The target is a Rieske domain-containing protein from Geodermatophilaceae.

Target sequence: MTCLSRRALFAATGSAAALVSLTACAGEPVRTSDATAPGDVVLPVADLPVGGAVELDVDGRRTLVTRPAEDDVRGWDAECPHQGCAVRALADGGLGCPCHGSAFDPATGDVLDGPAEEGLTPVALAVRGSDVVLG

Starting minibinder sequence: SRLREFIRELERIERFLERHAGIFSRNLLLVRRYLRIMLKALSLPPERRERRMEAVKRAVASLKRAVAARLRRQ

A model of the two together, with the target as the first chain:
């Protein structure tokens, strides 16, 4: 985290502390994929832990990729059906909408909690060798 | 009630995963989320409570299969 050796120096120097451009310390950037056609690579399987979920931008579409079991990879459009907020991949592998607290099943896209009344729209994915690809 | 029975089942699964947290840390976090969701569901109207319980039961079934598969590899 290079943005930050400067943090210690900021505290020490006082009036020059205006160098607080710590945007590099901001949250993780959204991963992107240029996949557009079936068979195009979305991400390596190694980057998707079993029980995990990742967020990507797939050719401009916010997409959630989940791995509920070793040989089970699923894709979901991140648009929350309640009011269109972006659903987030959570550290526990779950899927949650920050706007009103809807929760979704990473394996089926079903609503588990909150005001949403419909599940997430699937995005077809498959595994080919060591890669998750568009289906 | 059926939901309270299911909550007790989730608590048993949580205790199992806690005993094996080095292996199942992510699964443990997810079961804890499901437990929070089911505790909130106690305050829902009966029809909505039933729908949420059935959806979470499906999610838990998937988690159990993943845990079982992991144990066979150990």
């Amino acid at each position: 985290m290079t943005c930050l050796s400067r943090r210690a120096l900021f505290a020490a120097t006082g009036s020059a502390a205006a160098l607080v451009s710590l945007t590099a310390c901001a949250g993780e950037p959204v991963r992107t994929s240029d996949a557009t056609a079936p068979g195009d690579v979305v991400l390596p399987v190694a980057d998707l832990p079993v029980g995990g979920a990742v967020e990507l931008d797939v050719d401009g579409r916010r997409t959630l990729v989940t791995r509920p079991a070793e040989d089970d990879v699923r894709g979901w459009d991140a648009e929350c059906p309640h009011q269109g907020c972006a659903v987030r991949a959570l550290a526990d592998g779950g899927l949650g909408c920050p706007c009103h607290g809807s929760a979704f099943d990473p394996a089926t896209g079903d609503v588990l909690d909150g005001p949403a009344e419909e599940g997430l729209t699937p995005v077809a994915l498959a595994v080919r060798g060591s890669d998750v690809v568009l289906g | 009630s059926r939901l309270r029975e299911f909550i007790r089942e989730l608590e048993r699964i949580e205790r199992f995963l806690e005993r094996h947290a080095g292996i199942f840390s992510r699964n443990l976090l997810l079961v804890r989320r499901y437990l929070r969701i089911m505790l909130k569901a106690l305050s829902l109207p009966p029809e909505r409570r039933e729908r949420r319980m059935e959806a979470v039961k499906r999610a838990v079934a998937s988690l159990k299969r993943a845990v079982a598969a992991r144990l066979r590899r150990q």

All structures, and every verdict on whether binding rises, falls or holds, are computed rather than measured.

## Trial 1: Position 34

The binder's tyrosine 34, which rests against target Leu112 from helix 2, is changed to aspartate. Computed binding goes down sharply, and the variant cannot be placed reliably on the target. A short, charged side chain is probably a poor substitute for an aromatic ring beside leucine.

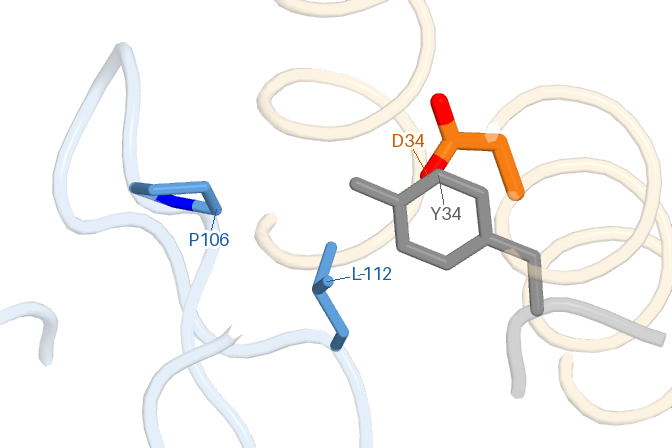
Tyrosine 34 (gray) to aspartate (orange), overlaid on the parent's pose, with target Pro106 and Leu112 in blue. These views use one predicted model apiece and draw its polar contacts as dashes; the description keeps to bonds found in a majority of the models.

## Trial 2: Position 30

Leucine 30 in helix 2, which only grazes target Asp92 and Gly94, becomes arginine. The change is predicted to be advantageous, and the variant becomes the parent sequence. Arg30 hydrogen-bonds to the backbone of target Gly51 and Asp92 and lies against Asp92 and Gly93. Its reach and hydrogen-bond donors apparently outweigh the loss of a hydrogen bond between binder Arg52 and the backbone of target Gly114.

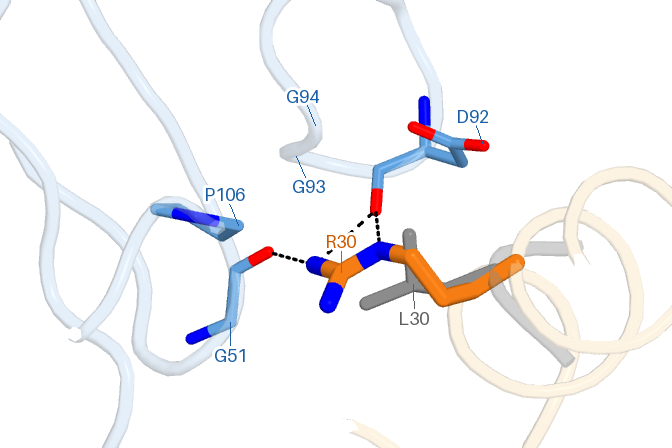
Leucine 30 to arginine, near target Gly51, Asp92, Gly93 and Gly94.

## Trial 3: Positions 28 and 61

Leucine 28 to valine in helix 2 is paired with alanine 61 to glutamate in helix 3. Neither original residue has a lasting target contact. Computed binding goes up, and both changes are kept. The new residues also stay clear of the target, while binder Arg52 loses touch with target Leu112, so the contacts do not explain the gain.

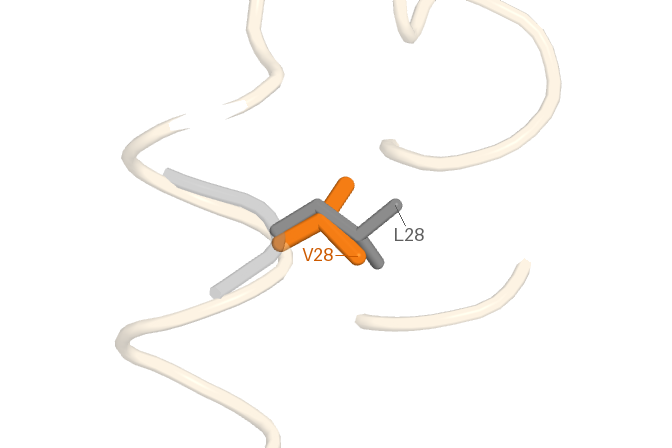
Leucine 28 to valine, with no target residue close enough to draw.

## Trial 4: Positions 26 and 33

Helix 2 takes two changes, arginine 26 to tryptophan and arginine 33 to leucine. Arg26 lies against target Gly51, Gly52 and Asp92, while Arg33 touches target Leu90 and forms a salt bridge with Asp92. The pair is predicted to be severely damaging, and no dependable complex emerges. Removing positive charge around Asp92 is a plausible cause, though the two effects cannot be separated.

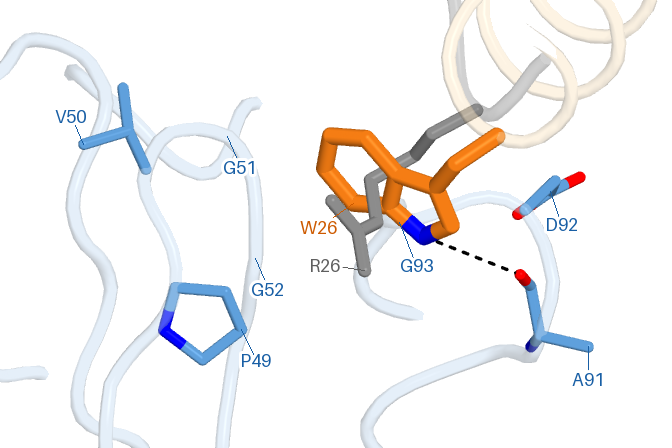
Arginine 26 to tryptophan, near target Pro49, Gly51, Gly52 and Asp92.

## Trial 5: Position 27

Asparagine 27, a helix 2 residue with no persistent target contact, is changed to glutamate. Computed binding goes up, and Glu27 enters the parent sequence. No firm new contact accounts for this. Glutamate generally favors helices more than asparagine does, so it may steady this segment.

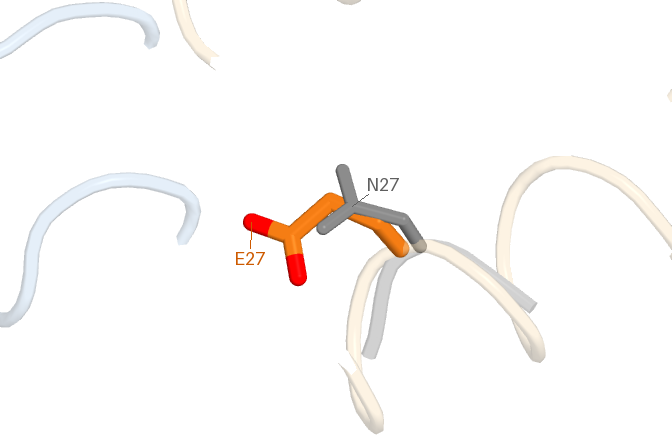
Asparagine 27 to glutamate, with no target residue in drawing range.

## Trial 6: Positions 24 and 62

Phenylalanine 24 to valine, in a binder loop, accompanies serine 62 to tyrosine in helix 3. Phe24 has no regular target partner, and Ser62 only brushes target Pro68 and Ala107. The combination is predicted to be advantageous and is carried forward.

Tyr62 lies against target Pro68, Ala69 and Ala107 and hydrogen-bonds to Asp72, while Val24 stays out of contact. Binder Arg26 shifts from target Gly52 to Pro49, binder Arg70 meets target Val50, and binder Arg30 loses a salt bridge to target Asp92. A ring with a polar tip seems suited to this nonpolar patch with an acidic edge, but Val24 may also contribute.

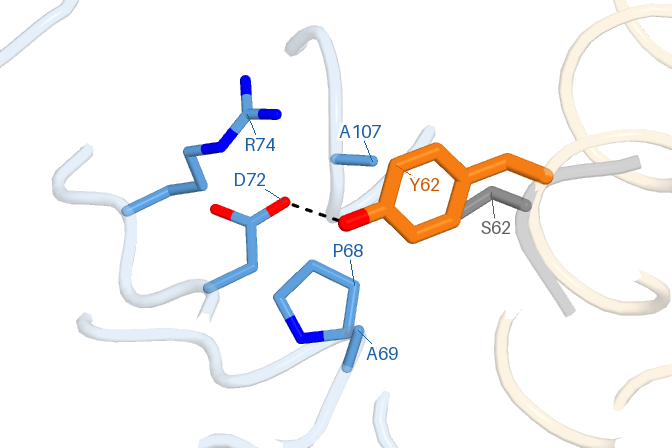
Serine 62 to tyrosine, near target Pro68, Ala69, Asp72 and Ala107.

## Trial 7: Positions 29 and 30

The changes are leucine 29 to arginine and arginine 30 to phenylalanine, in helix 2. Both original residues touch target Asp92, and Arg30 also bonds to the target backbone. Computed binding goes down steeply.

Arg29 makes no lasting contact, and Phe30 meets target Asp92 and Gly93 without hydrogen bonds. Binder Arg33 loses target Leu90 and its Asp92 salt bridge, and binder Arg26 leaves target Pro49. The arginine at 29 apparently cannot stand in for the one removed next door.

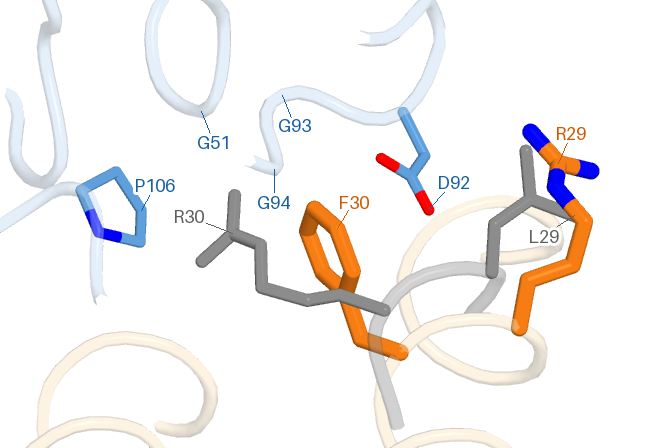
Arginine 30 to phenylalanine and leucine 29 to arginine, near target Gly51, Asp92 and Gly93.

## Trial 8: Position 33

Arginine 33, the binder's partner for target Leu90 and Asp92, becomes lysine. This is predicted to be highly damaging. Lys33 keeps the salt bridge but loses Leu90. Binder Arg26, Val56 and Arg70 also part from target Pro49, Leu112 and Val50, respectively, although binder Arg52 regains Leu112. Charge alone seems insufficient, perhaps because arginine's flat guanidinium group also supplies a packing surface.

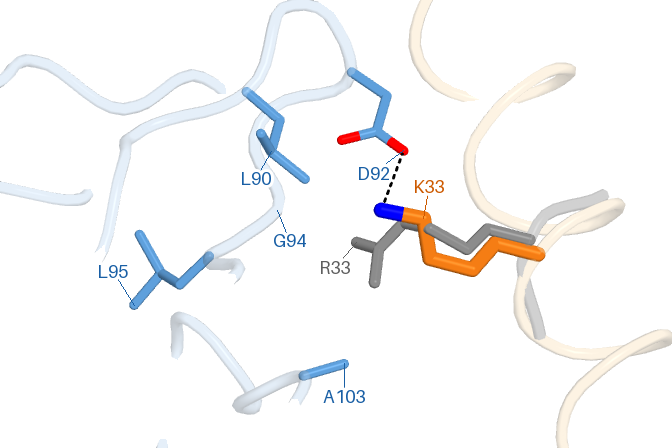
Arginine 33 to lysine, near target Leu90 and Asp92.

## Trial 9: Position 66

Alanine 66, which sits against target Ala69 from helix 3, is changed to proline. Computed binding goes far down, with no reliable placement of the binder. Proline lacks the backbone amide hydrogen used in helical bonding and probably distorts the stretch carrying binder Tyr62 and Arg70.

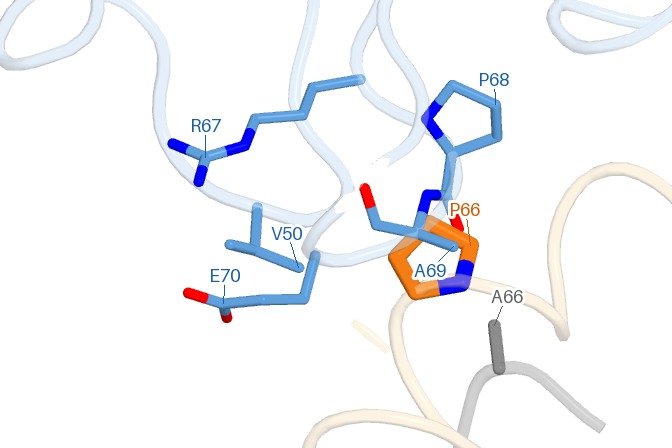
Alanine 66 to proline, overlaid on the parent's pose, near target Val50, Pro68 and Ala69.

## Trial 10: Positions 40 and 62

Lysine 40 to arginine in helix 2 is combined with tyrosine 62 to arginine. Lys40 forms a salt bridge with target Asp113, and Tyr62 engages target Pro68, Ala69, Asp72 and Ala107. Computed binding goes down.

Arg40 preserves the bridge. Arg62 pairs with target Asp105 and keeps Ala107, but gives up the ring's other partners. Binder Ala66, Arg70 and Arg73 lose target Ala69, Val50 and Glu70, respectively, while binder Arg52 regains target Leu112. The new salt bridge may not repay this loosening of helix 3, though Arg40 could share responsibility.

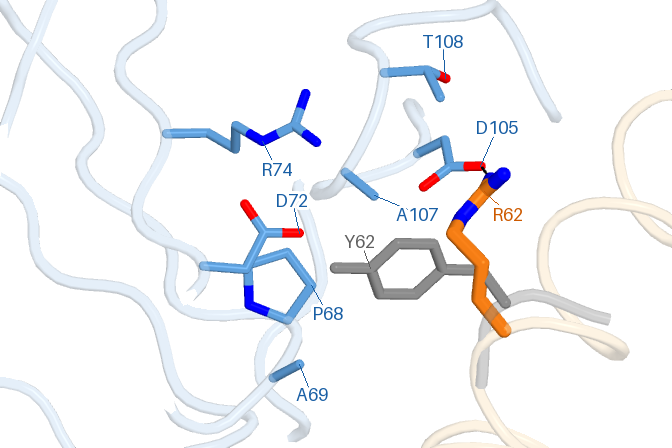
Tyrosine 62 to arginine, near target Pro68, Asp72, Asp105 and Ala107.

## Trial 11: Position 30

Arginine 30, hydrogen-bonded to the backbone of target Gly51 and Asp92, is changed to lysine. The substitution is predicted to be very damaging and leaves the binding geometry uncertain. Lysine retains the charge, but its compact amino group probably cannot span the backbone sites that guanidinium reaches.

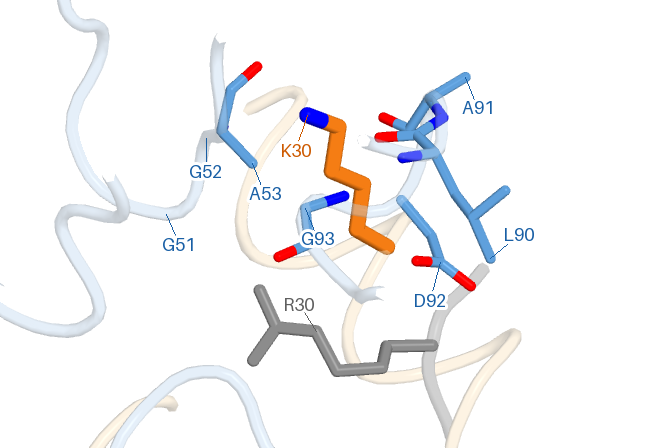
Arginine 30 to lysine, overlaid on the parent's pose, near target Gly51 and Asp92.

## Trial 12: Positions 27 and 59

Glutamate 27 to glutamine comes with alanine 59 to asparagine in helix 3. In the parent sequence, Glu27 skims target Gly51, and Ala59 lightly meets target Asp105 and Leu112. Computed binding goes down greatly, and no trustworthy arrangement is found. A larger polar residue may fit poorly beside Leu112, or the charge at 27 may matter.

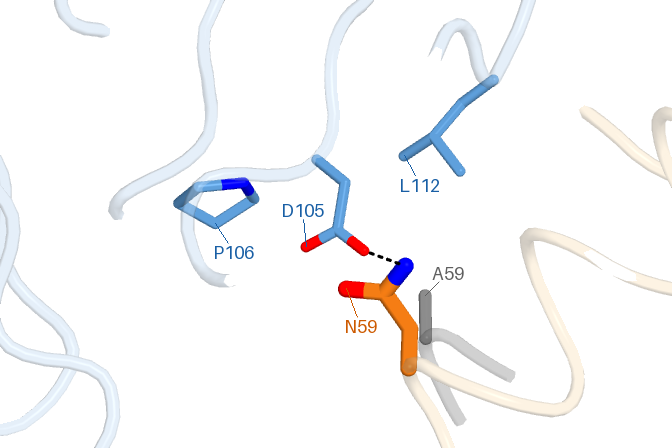
Alanine 59 to asparagine, near target Asp105, Pro106 and Leu112.

## Trial 13: Position 16

Phenylalanine 16 in helix 1, without a stable target contact, becomes tryptophan. Predicted to be advantageous, the change joins the parent sequence. Trp16 likewise stays off the target, and binder Ile37 loses contact with target Leu112. The interface offers no explanation, although the larger ring might improve packing within the binder.

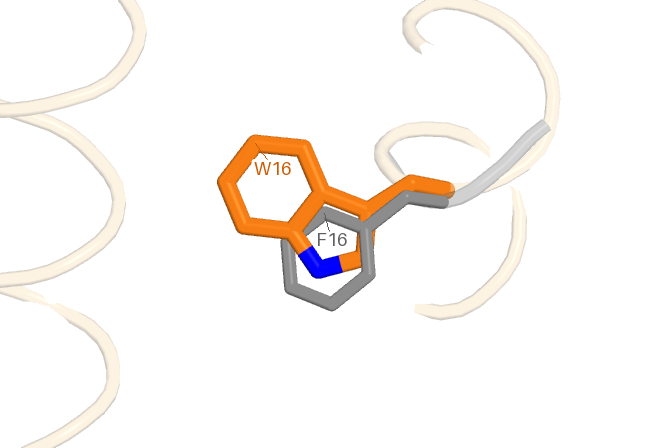
Phenylalanine 16 to tryptophan, with no target residue near enough to show.

## Trial 14: Position 26

Arginine 26, now resting against target Pro49 and Asp92, is changed to leucine. Computed binding goes down markedly. Leu26 touches target Gly51 and Asp92, binder Ile37 and Arg52 recover target Leu112, and Arg52 again bonds to the backbone of target Gly114. These gains apparently cannot replace the Pro49 contact or a positive charge near Asp92.

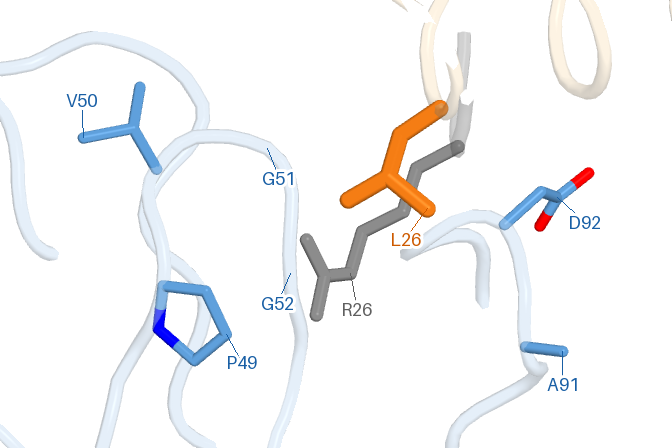
Arginine 26 to leucine, near target Pro49, Gly51 and Asp92.

## Trial 15: Positions 23 and 29

Isoleucine 23 to aspartate in helix 1 is tried with leucine 29 to arginine. Ile23 has no sustained target contact, whereas Leu29 leans on target Asp92. Together they are predicted to be strongly damaging, and the complex is poorly defined. Aspartate may disturb the binder's fold, and Arg29 has now appeared in two damaging pairs, but neither change is tested alone.

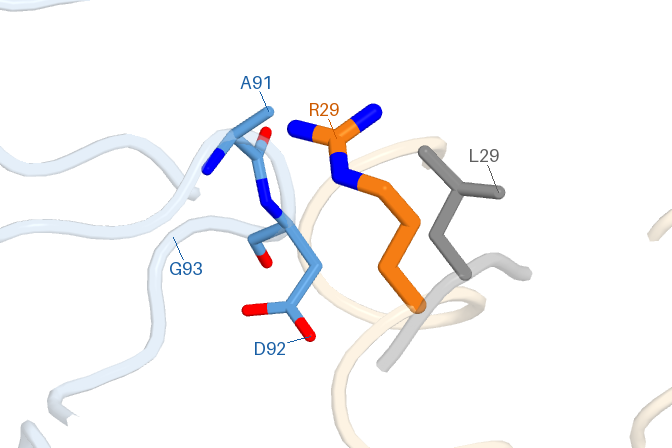
Leucine 29 to arginine, overlaid on the parent's pose, near target Ala91, Asp92 and Gly93.

## Trial 16: Position 33

Arginine 33 to lysine is repeated in the parent sequence that carries Trp16, where Arg33 still engages target Leu90 and Asp92. Again computed binding goes down sharply, this time without a credible bound structure. The repeat supports the inference that arginine's shape matters here.

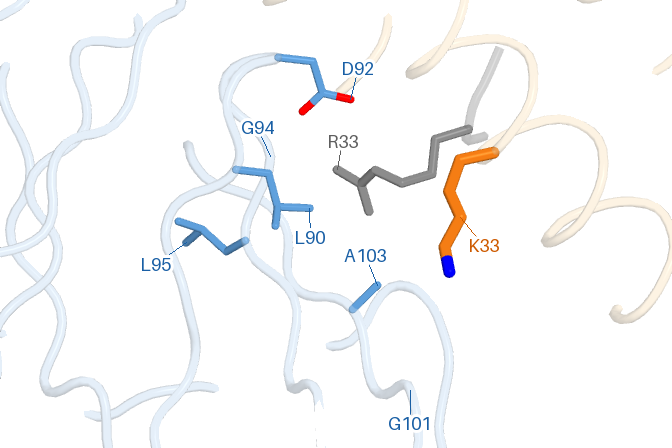
Arginine 33 to lysine, near target Leu90, Asp92 and Leu95.

## Trial 17: Positions 29 and 50

Leucine 29 to isoleucine is paired with glutamate 50 to aspartate in helix 3. Leu29 touches target Asp92, and Glu50 has no consistent target partner. The result is predicted to be severely damaging. Ile29 still meets Asp92 and Asp50 remains out of contact, but binder Arg33 and Ala66 lose target Leu90 and Ala69, respectively. Both replacements are less favorable in helices, so either might shift the interface.

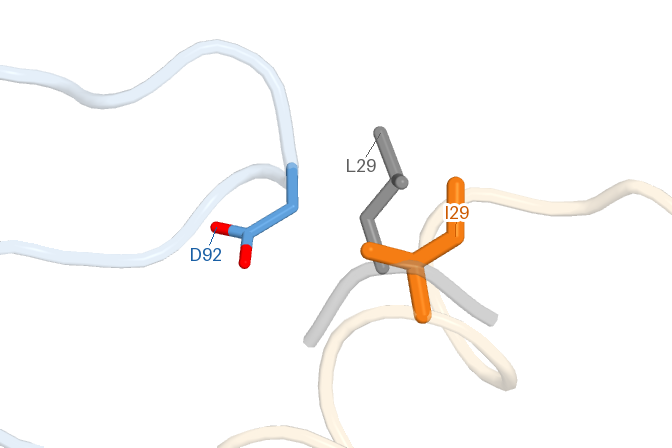
Leucine 29 to isoleucine, beside target Asp92.

## What the predictions favor

The best design is the parent sequence from trial 13, with computed binding far above that of the start. It carries Trp16, Val24, Glu27, Val28, Arg30, Glu61 and Tyr62.

Final sequence: SRLREFIRELERIERWLERHAGIVSREVLRVRRYLRIMLKALSLPPERRERRMEAVKRAVEYLKRAVAARLRRQ

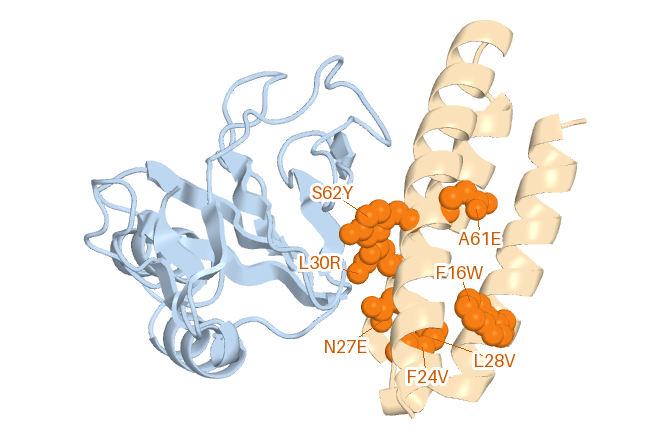
The final complex, with the target pale blue, the binder pale orange and side chains that differ from the start as orange spheres.

The predictions favor arginines at binder positions 26, 30 and 33, gathered around target Asp92. Each offers more than charge: Arg26 reaches target Pro49, Arg30 bonds to the target backbone, and Arg33 combines a salt bridge with packing against target Leu90. Leucine appears preferable at neighboring position 29, although that evidence comes only from paired changes.

Target Leu112 is covered by the largely nonpolar binder residues Tyr34, Val56 and Ala59. Beside it, target Asp113 touches binder Ile37 and pairs with the positive Lys40 and Arg52. Along helix 3, the favored arrangement has a hydrogen-bonding aromatic ring at 62, a small helix-forming residue at 66, and Arg70 against target Val50. Gains also arise away from the interface, possibly through support of the fold.

The predictions argue against lysine at 30 or 33, hydrophobic replacements for the clustered arginines, aspartate at 34 and proline at 66. With this target, conserving a side chain's charge or general character is no assurance of conserving computed binding.